Mutating an antibody Fv against a Turicibacter conserved domain protein

The target is a conserved domain protein from Turicibacter, possibly a single domain of it: MQGIRKHLLQAQHDLRGKCEPASELIDRLRSEGKSMGEIEQALLNLNRIQGAYDSVETALRMLE

The starting Fv, with VH and VL each numbered sequentially: VH: EVQLVQSGAEVKKPGASVKVSCKASGYSFTRMLIHWVRQAPGQGLEWIGGIDPQKGKTVYRRKFQGRVTMTADTSTSTVYMELSSLRSEDTAVYYCAREIFGIPFDVWGQGTLVTVSS VL: DVQVTQSPSSLSASVGDRVTITCRSSQSLLNSRGAEKLSWYLHKPGKAPQLLIYEASLRASGVPDRFSGSGSGTDFTLTISSLQPEDFATYYCMQDYSDSPTFGQGTKVEIK

In silico complex, binder last:
């Protein structure tokens, strides 16, 4: 069981590494004055990555 | 990129209060927790407390309970720490730092020097 | 209360040396999720601290791979495989197992 938890924790680490660049892209587009329609794909991508992170968190809680 | 920008240095007399601000930039403000850490001259790092800006929930180190108050203004992405009944031993650099996705203190503010002198 | 204690308090080293700093906790830092809740920070005078390692062994973004963390339970180690001029600093471990994080006393790494 601890081996499974370690793999899930590593997956969260990797997902964290993708969240920050995705969030920074949104910040950059907003600072450039882009409309919500113009940044929609970047928002959907960040939401997908954060959703995956949250799903791994749920799995870790289930294995407690 | 995420930055935490703090208010400027303060000079206070014993018995006064100080309120330090920490303004976060970045899209993720509502997912982050903000902590405050200080370093007195010649000393190590000392955690003071933290706040969940979205929920307004706070946790304070027992040593500071009753003297510290942390608040958040989500409309300006700003967290405040107020320390009351100041003593000379409260002279320190005060940092805010974020916690996000379970990563403790991965981004820090630039620090605010608070000097308490007669 | 969870206490963490570092050793040594200070050390002198030359550029290129392998440096090892230890951190010992008063109780296990392994949480119910299986994470070791110990992190390492670098701090230079006049600058904000910088996160190096979290969850005992995970390198923070942008941290050079000469920094590594290891250990579990109560005993943890930060290793700098080949010390660089920019690595002369004070290093702190911190536990966030409890809702009241605590820092070690610090280890000052100085030029020999």
């Amino acid at each position: 069981m601890q081996g499974i938890r370690k793999h899930l924790l590593q997956a969260q680490h990797d997902l964290r590494g993708k969240c920050e660049p995705a969030s920074e892209l949104i910040d950059r587009l907003r600072s450039e004055g882009k409309s919500m329609g113009e940044i929609e794909q970047a928002l959907l991508n960040l939401n997908r990555i954060q959703g995956a992170y949250d799903s791994v968190e749920t799995a870790l809680r289930m294995l407690e | 990129e995420v930055q935490l920008v703090q208010s400027g240095a303060e000079v206070k007399k014993p018995g006064a209060s100080v309120k330090v601000s920490c303004k976060a930039s970045g899209y993720s403000f509502t997912r982050m927790l903000i902590h405050w850490v200080r370093q007195a001259p010649g000393q190590g790092l000392e955690w003071i407390g933290g706040i969940d800006p979205q929920k307004g929930k706070t946790v304070y180190r027992r040593k500071f309970q009753g003297r510290v108050t942390m608040t958040a203004d989500t409309s300006t992405s700003t967290v405040y720490m107020e320390l009351s009944s100041l003593r000379s031993e409260d002279t320190a650099v005060y940092y805010c730092a974020r916690e996000i996705f379970g990563i403790p203190f991965d981004v820090w503010g630039q620090g605010t020097l608070v000097t308490v002198s007669s | 209360d969870v206490q963490v204690t570092q050793s040594p308090s200070s050390l002198s080293a030359s550029v290129g040396d392998r440096v090892t700093i230890t951190c010992r906790s008063s109780q296990s830092l392994l949480n119910s999720r299986g994470a070791e809740k110990l992190s390492w920070y670098l701090h230079k005078p006049g600058k904000a601290p910088q996160l190096l390692i979290y969850e005992a062994s995970l390198r923070a973004s942008g941290v050079p791979d000469r920094f590594s963390g290891s250990g579990s339970g109560t005993d943890f180690t930060l290793t700098i495989s080949s010390l660089q001029p920019e690595d002369f600093a004070t290093y702190y471990c911190m536990q966030d197992y409890s809702d009241s994080p605590t820092f070690g006393q610090g280890t000052k790494v100085e030029i020999k």

Every structure and outcome here reflects how a prediction sees the interface, and none comes from a laboratory measurement.

The first candidate combines VH Phe101Asp, VL Arg33His and VL Arg59Tyr, and its predicted affinity is far lower than that of the starting design, which remains the current lead. In the lead, VH Phe101 lies against target Arg16, Cys19 and Tyr53, VL Arg33 forms a salt bridge with target Glu57, and VL Arg59 only grazes target His13. The candidate has no reliable modelled placement. Losing the ring or the salt bridge could be costly, but the effects cannot be separated.

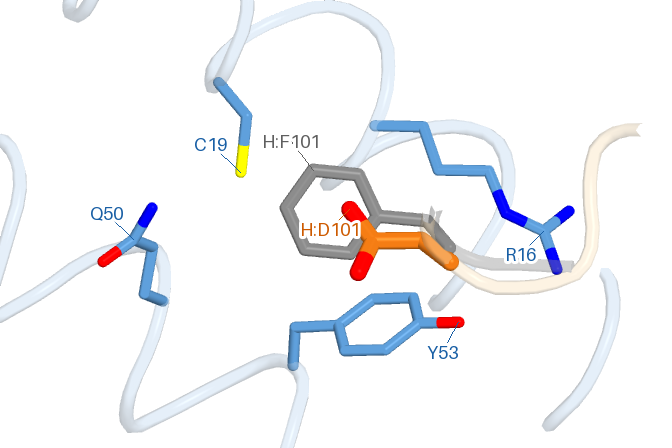
VH Phe101Asp is overlaid on the earlier design's pose, with the old side chain gray, the new one orange, and target Arg16, Cys19, Gln50 and Tyr53 blue. These views use one predicted model apiece and draw its polar contacts as dashes; the text counts only contacts that most of the models share.

VL Ala35Lys comes out behind the current lead in the prediction. The alanine rests its methyl group on target Leu9. A long, charged lysine is probably a poor partner for that nonpolar spot, although the mutant complex is too uncertain to show where it goes.

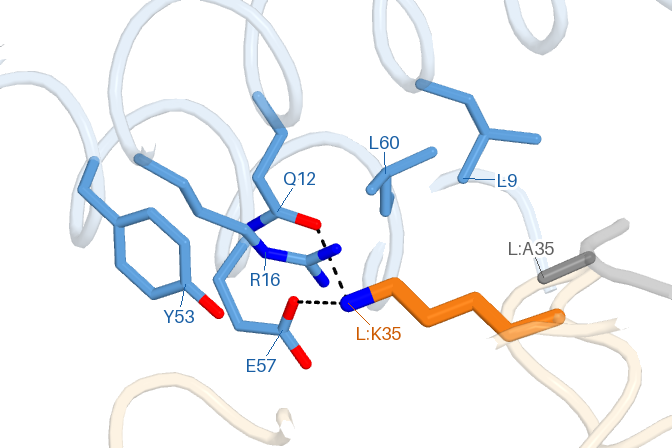
VL Ala35Lys is shown with nearby target residues, including Leu9, Gln12 and Arg16.

With VH Gly26Arg, VH Phe101Asp and VL Tyr54Leu together, predicted affinity is lower. VH Gly26 has only a marginal contact with target Asp27, whereas the framework residue VL Tyr54 lies against target His13 and Arg16 and hydrogen bonds to both. Leucine has neither the ring nor the hydroxyl, and the VH Phe101 ring disappears as well. No dependable structure emerges, and no single mutation can take the blame.

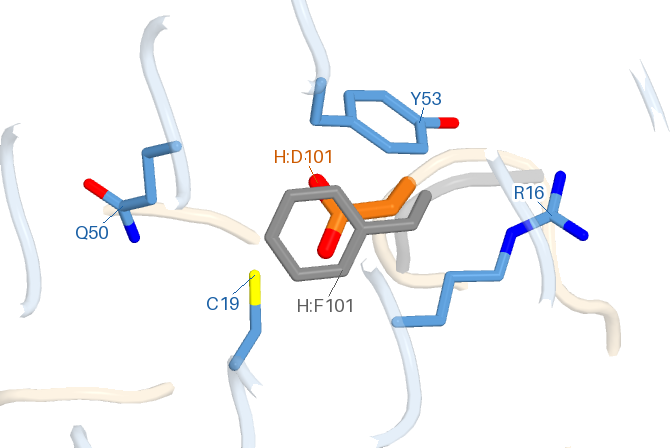
VH Phe101Asp is superimposed on the earlier pose beside target Arg16, Cys19, Gln50 and Tyr53.

The candidate carrying VL Gly34Tyr falls far behind in the prediction. This CDR-L1 glycine makes a backbone hydrogen bond to target Gln2. Glycine allows close approaches and backbone angles that other residues resist, so tyrosine may crowd the site or reshape the loop. The modelled placement is too doubtful to say which.

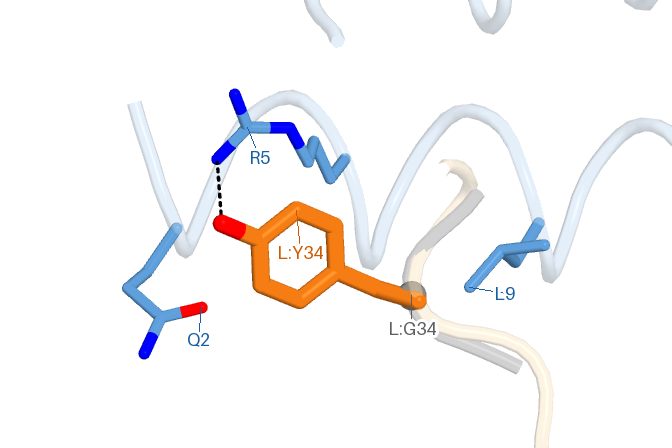
VL Gly34Tyr appears with target Gln2, Arg5 and Leu9.

VL Leu30Gly lowers predicted affinity. The leucine merely brushes target Gln2 and the mutant has no trustworthy pose, so contacts do not explain the result. One possibility is that leucine helps hold CDR-L1 in shape and glycine loosens it.

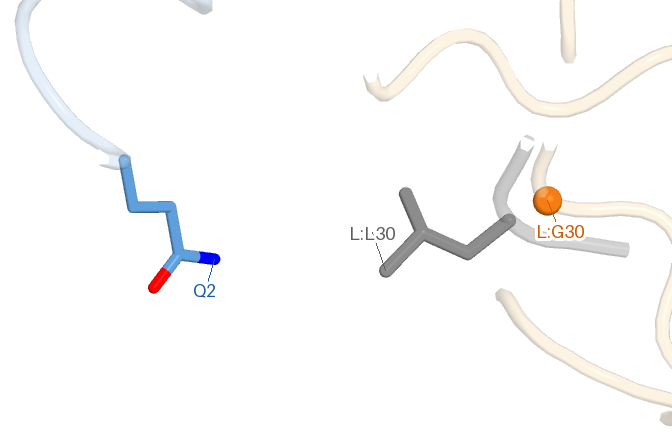
VL Leu30Gly is drawn next to target Gln2.

For VL Arg33Gln, predicted affinity is much lower. The arginine lies along target Glu57 and Leu60 and pairs its positive charge with the glutamate. Glutamine can hydrogen bond but is shorter and neutral. Loss of the salt bridge and some packing is a likely cause, though the new arrangement is unresolved.

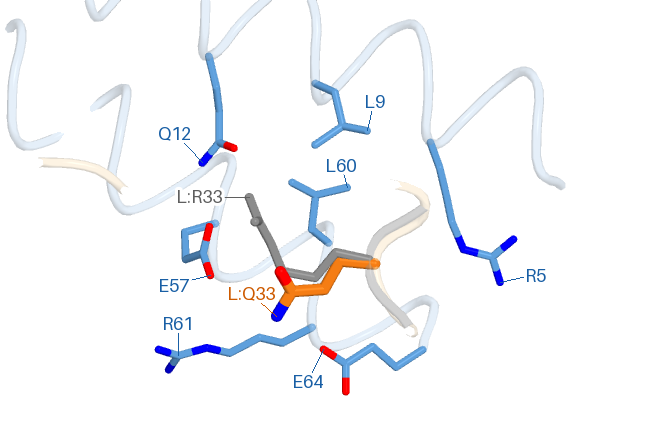
VL Arg33Gln is laid over the earlier pose among target residues including Glu57, Leu60 and Arg61.

A candidate with VH Arg31Tyr, VL Leu58Tyr and VL Asp99Gly comes out far behind in the prediction. In the current lead, VH Arg31 touches target Gln50 and forms a salt bridge with target Asp54, VL Leu58 leans on target His13, and VL Asp99 has no consistent target contact. Tyrosine cannot keep the salt bridge, but with simultaneous mutations and no settled structure, that is only one possible cause.

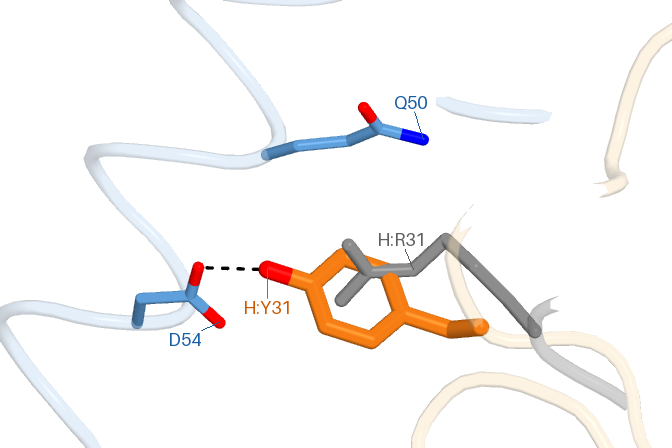
VH Arg31Tyr is shown with target Gln50 and Asp54.

VL Ser57Asp gives higher predicted affinity, and this candidate replaces the starting design as the current lead. The CDR-L2 serine has no steady partner on the target, while the aspartate forms a salt bridge with target Lys6. The gain plausibly comes from adding a complementary charge at a position with no established contact to lose.

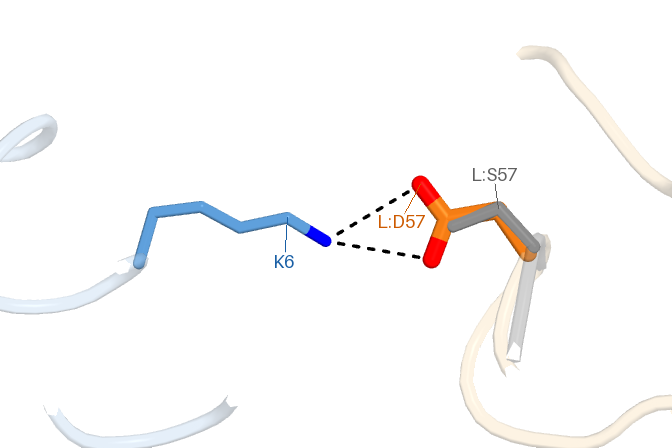
VL Ser57Asp is drawn beside target Lys6.

Made on this lead, VH Arg98Gln sends predicted affinity far lower. The arginine, at the base of CDR-H3, forms a salt bridge with target Glu20 that a neutral amide cannot reproduce. The mutant cannot be placed with confidence, so the lost charge pair is an inferred cause, and a change in loop support is also possible.

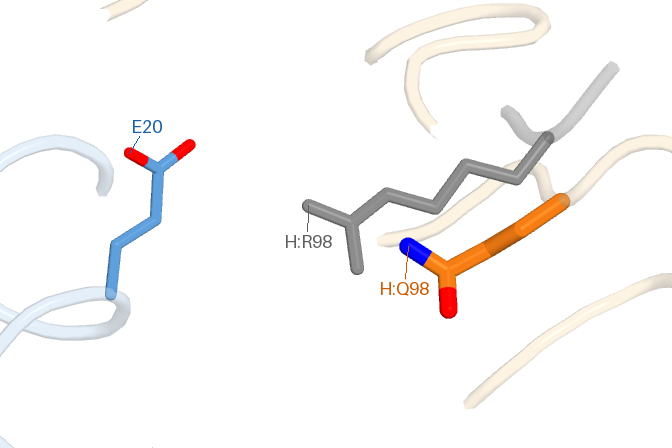
VH Arg98Gln appears with target Glu20.

VL Glu55Asp comes out behind in the prediction. The glutamate forms a salt bridge with target Arg16, but aspartate, shorter by one methylene, scarcely reaches that residue. A close approach between the positive charges of VL Arg33 and target Arg16 also disappears, evidently without making up the loss. This position seems to need reach as well as charge.

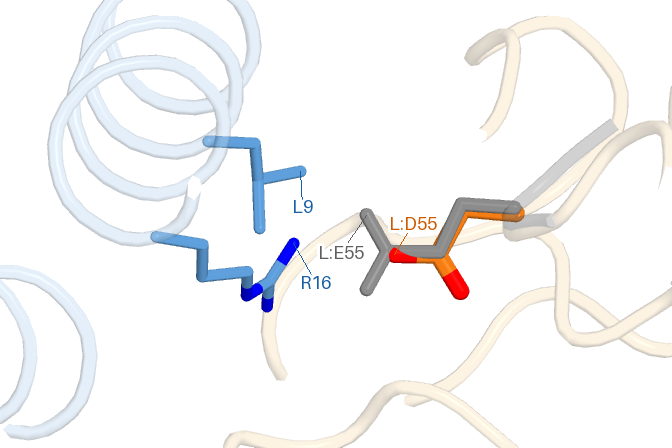
VL Glu55Asp is shown with target Leu9 and Arg16.

VL Arg33Gln, now tried alongside the retained VL Asp57, again yields much lower predicted affinity. In this lead the arginine keeps its salt bridge to target Glu57, hydrogen bonds to target Gln12 and lies against target Arg61, close to the like charges of both that residue and target Arg16. Glutamine would remove the repulsion, yet it gives no reliable pose. The arginine's favorable contacts appear to outweigh its awkward neighbors.

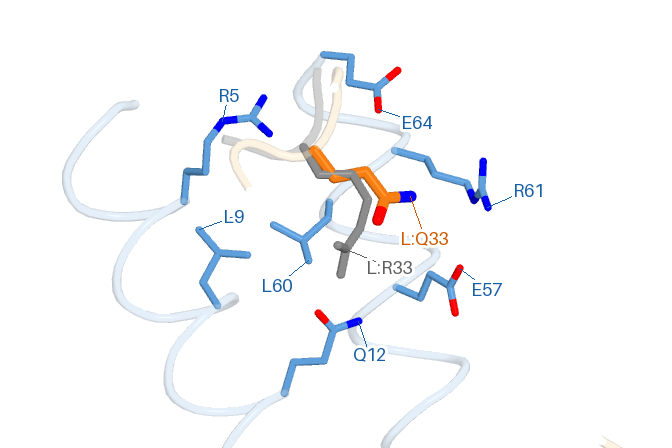
VL Arg33Gln is shown among target residues including Gln12, Glu57 and Arg61.

On its own, VH Phe101Asp falls far behind the current lead in the prediction. The phenylalanine nestles among target Arg16, Cys19 and Tyr53, with backbone hydrogen bonds to Arg16 and Tyr53. The mutant's placement is uncertain, but aspartate offers little nonpolar surface and is costly to strip of water, which a nearby arginine need not repay. The contacts do not explain why one earlier combination containing this mutation suffers less.

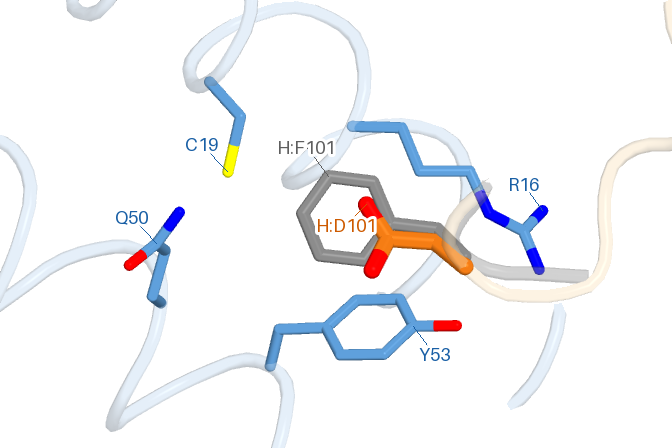
VH Phe101Asp is set onto the earlier pose with target Arg16, Cys19, Gln50 and Tyr53.

Predicted affinity is lower with VH Tyr27Ser. The CDR-H1 tyrosine covers a largely nonpolar patch formed by target Ile26, Arg30, Leu43 and Leu46. Serine keeps the backbone hydrogen bond to target Asp27 and adds a hydrogen bond to target Ser23, but gives up the packing. Farther off, VL Gly34 loses its backbone bond to target Gln2. A new polar contact apparently cannot replace the broad surface of the ring.

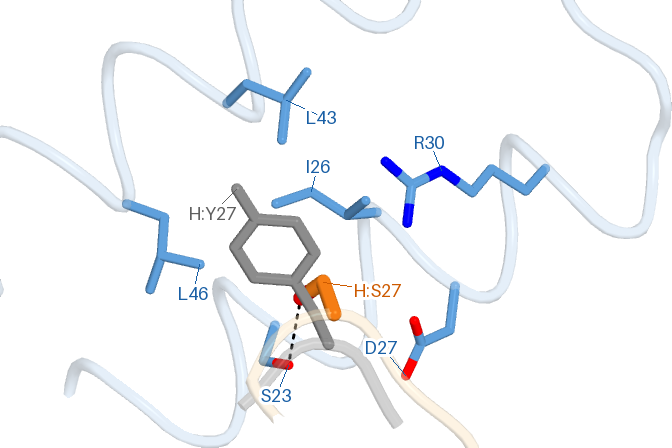
VH Tyr27Ser is drawn with target Ser23, Ile26, Asp27, Arg30, Leu43 and Leu46.

The VL Ala35Phe candidate comes out far behind in the prediction. Phenylalanine might seem a natural partner for target Leu9, which the alanine touches, but no convincing complex results. Since both a charged and a nonpolar large side chain do poorly here, limited room is the simplest inference.

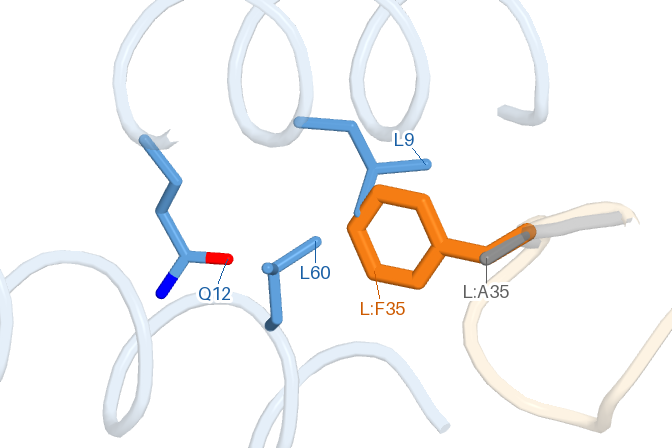
VL Ala35Phe is overlaid on the earlier pose near target Leu9, Gln12 and Leu60.

VL Ser32His makes predicted affinity much lower. The serine sits against target Glu64 and hydrogen bonds to it. Histidine can also donate a hydrogen bond, but its ring may not fit where the small hydroxyl does. The mutant's structure is too uncertain to confirm this.

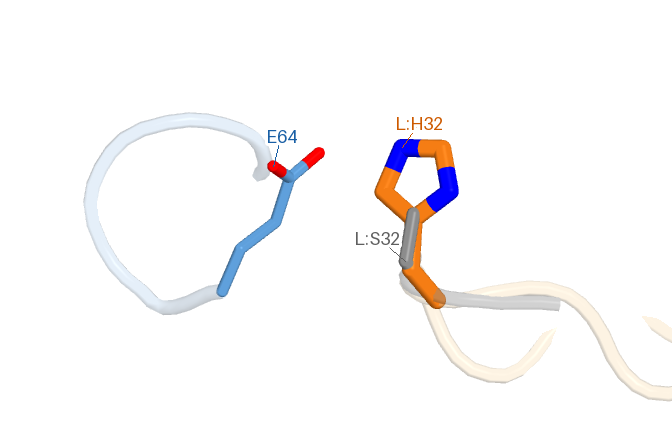
VL Ser32His appears beside target Glu64.

With VL Leu58Phe, the candidate comes out ahead in the prediction and becomes the current lead, keeping VL Asp57. Leucine contacts only target His13, whereas phenylalanine spreads across target Leu9, Gln10 and His13. The flat ring probably covers these neighboring helical turns more fully. The earlier tyrosine at this position came with other mutations, so its result is no clean test of an aromatic ring.

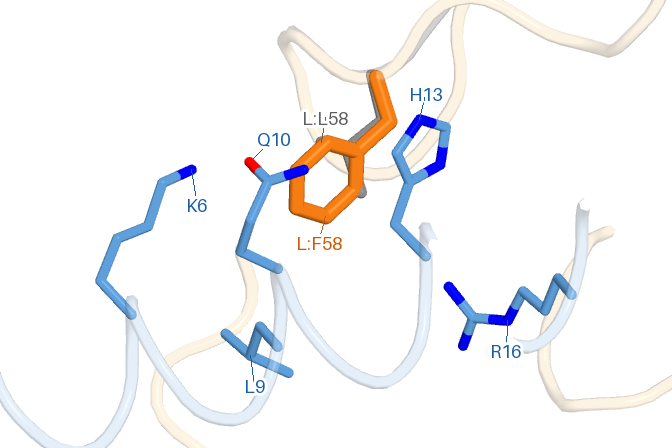
VL Leu58Phe is shown with target residues including Leu9, Gln10 and His13.

VL Arg33His, as a single mutation, gives lower predicted affinity than this lead. The arginine's salt bridge with target Glu57 and hydrogen bond to target Gln12 are lost. Histidine instead hydrogen bonds to target Glu57 and Glu64 and rests against target Leu60, Arg61 and Glu64. Despite these contacts, a mostly neutral histidine, like glutamine, seems unable to stand in for a long, positively charged side chain.

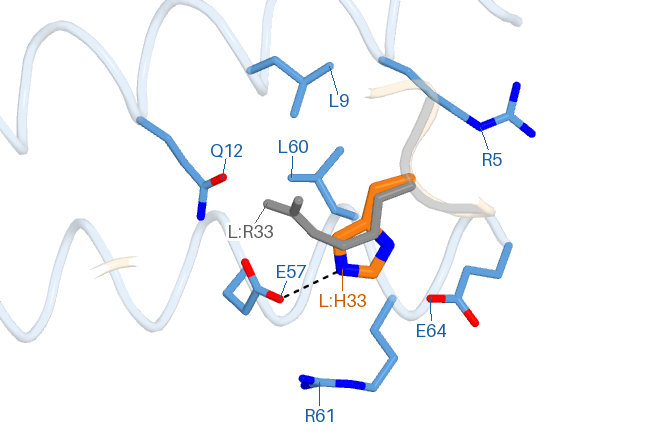
VL Arg33His is drawn among target residues including Glu57, Leu60, Arg61 and Glu64.

Combining VH Pro53Val, VH Lys57Glu and VH Phe101Met gives higher predicted affinity, and all three pass into the current lead. Neither CDR-H2 position, 53 or 57, contacts the target consistently before or after. VH Met101 preserves the backbone hydrogen bonds to target Arg16 and Tyr53 and the packing against target Cys19 and Tyr53, but lacks the ring's packing against target Arg16 and Gln50. A flexible nonpolar side chain thus appears acceptable here. The contacts do not explain the gain, however, and none of the mutations can be credited alone.

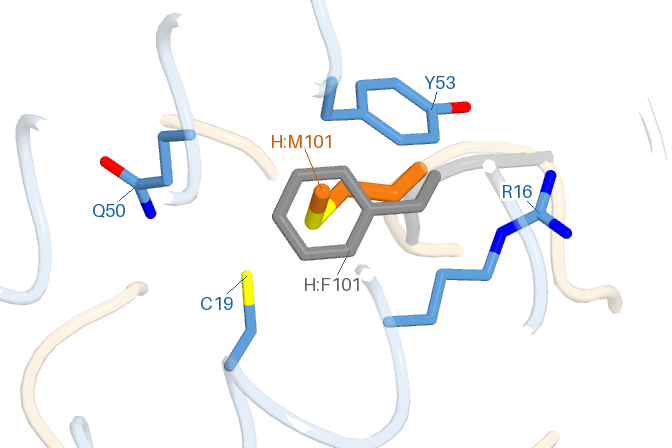
VH Phe101Met is shown with target Arg16, Cys19, Gln50 and Tyr53.

This candidate is the best overall, with a confidently modelled interface and predicted affinity far higher than the starting design's. It carries VH Pro53Val, Lys57Glu and Phe101Met together with VL Ser57Asp and Leu58Phe.

Its sequence is: VH: EVQLVQSGAEVKKPGASVKVSCKASGYSFTRMLIHWVRQAPGQGLEWIGGIDVQKGETVYRRKFQGRVTMTADTSTSTVYMELSSLRSEDTAVYYCAREIMGIPFDVWGQGTLVTVSS VL: DVQVTQSPSSLSASVGDRVTITCRSSQSLLNSRGAEKLSWYLHKPGKAPQLLIYEADFRASGVPDRFSGSGSGTDFTLTISSLQPEDFATYYCMQDYSDSPTFGQGTKVEIK

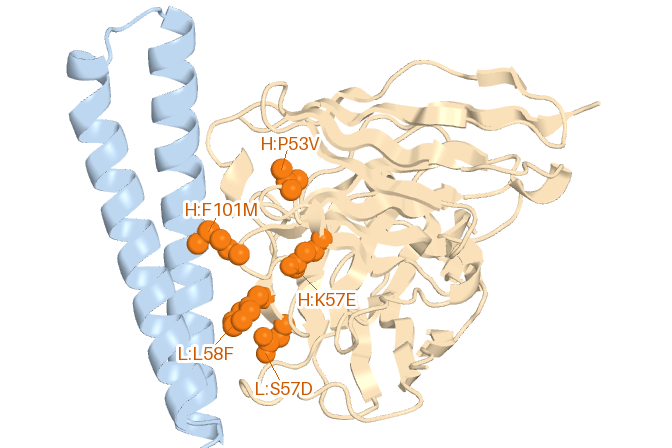
The whole final complex is shown with the target pale blue, the binder pale orange, and the side chains that differ from the start as orange spheres.

Against this helical target, the predictions favor a binder that meets surface charges with opposite charges of sufficient reach. VL Arg33 pairs with target Glu57, VL Glu55 with target Arg16, and VL Asp57 with target Lys6. VH Arg31 pairs with target Asp54, though it is never tested alone. Arginine is also favored over glutamine at VH 98, even though the final model shows target Glu20 hydrogen bonded to VL Ser61 and no longer shows the earlier salt bridge.

They also favor substantial side chains where the target offers a surface to cover: VH Tyr27 over target Ile26, Leu43 and Leu46, VL Phe58 across target Leu9, Gln10 and His13, and a nonpolar methionine or phenylalanine at VH 101 against target Cys19 and Tyr53. VL Tyr54, likewise untested alone, supplies both packing and hydrogen bonds at target His13 and Arg16.

In CDR-L1 the predictions prefer small residues around the arginine, namely VL Ser32, Gly34 and Ala35, with VL Leu30 left in place. They disfavor adding bulk at those small positions, neutralizing or shortening salt-bridge partners, putting aspartate at VH 101, and trading a well-seated ring for a small polar group.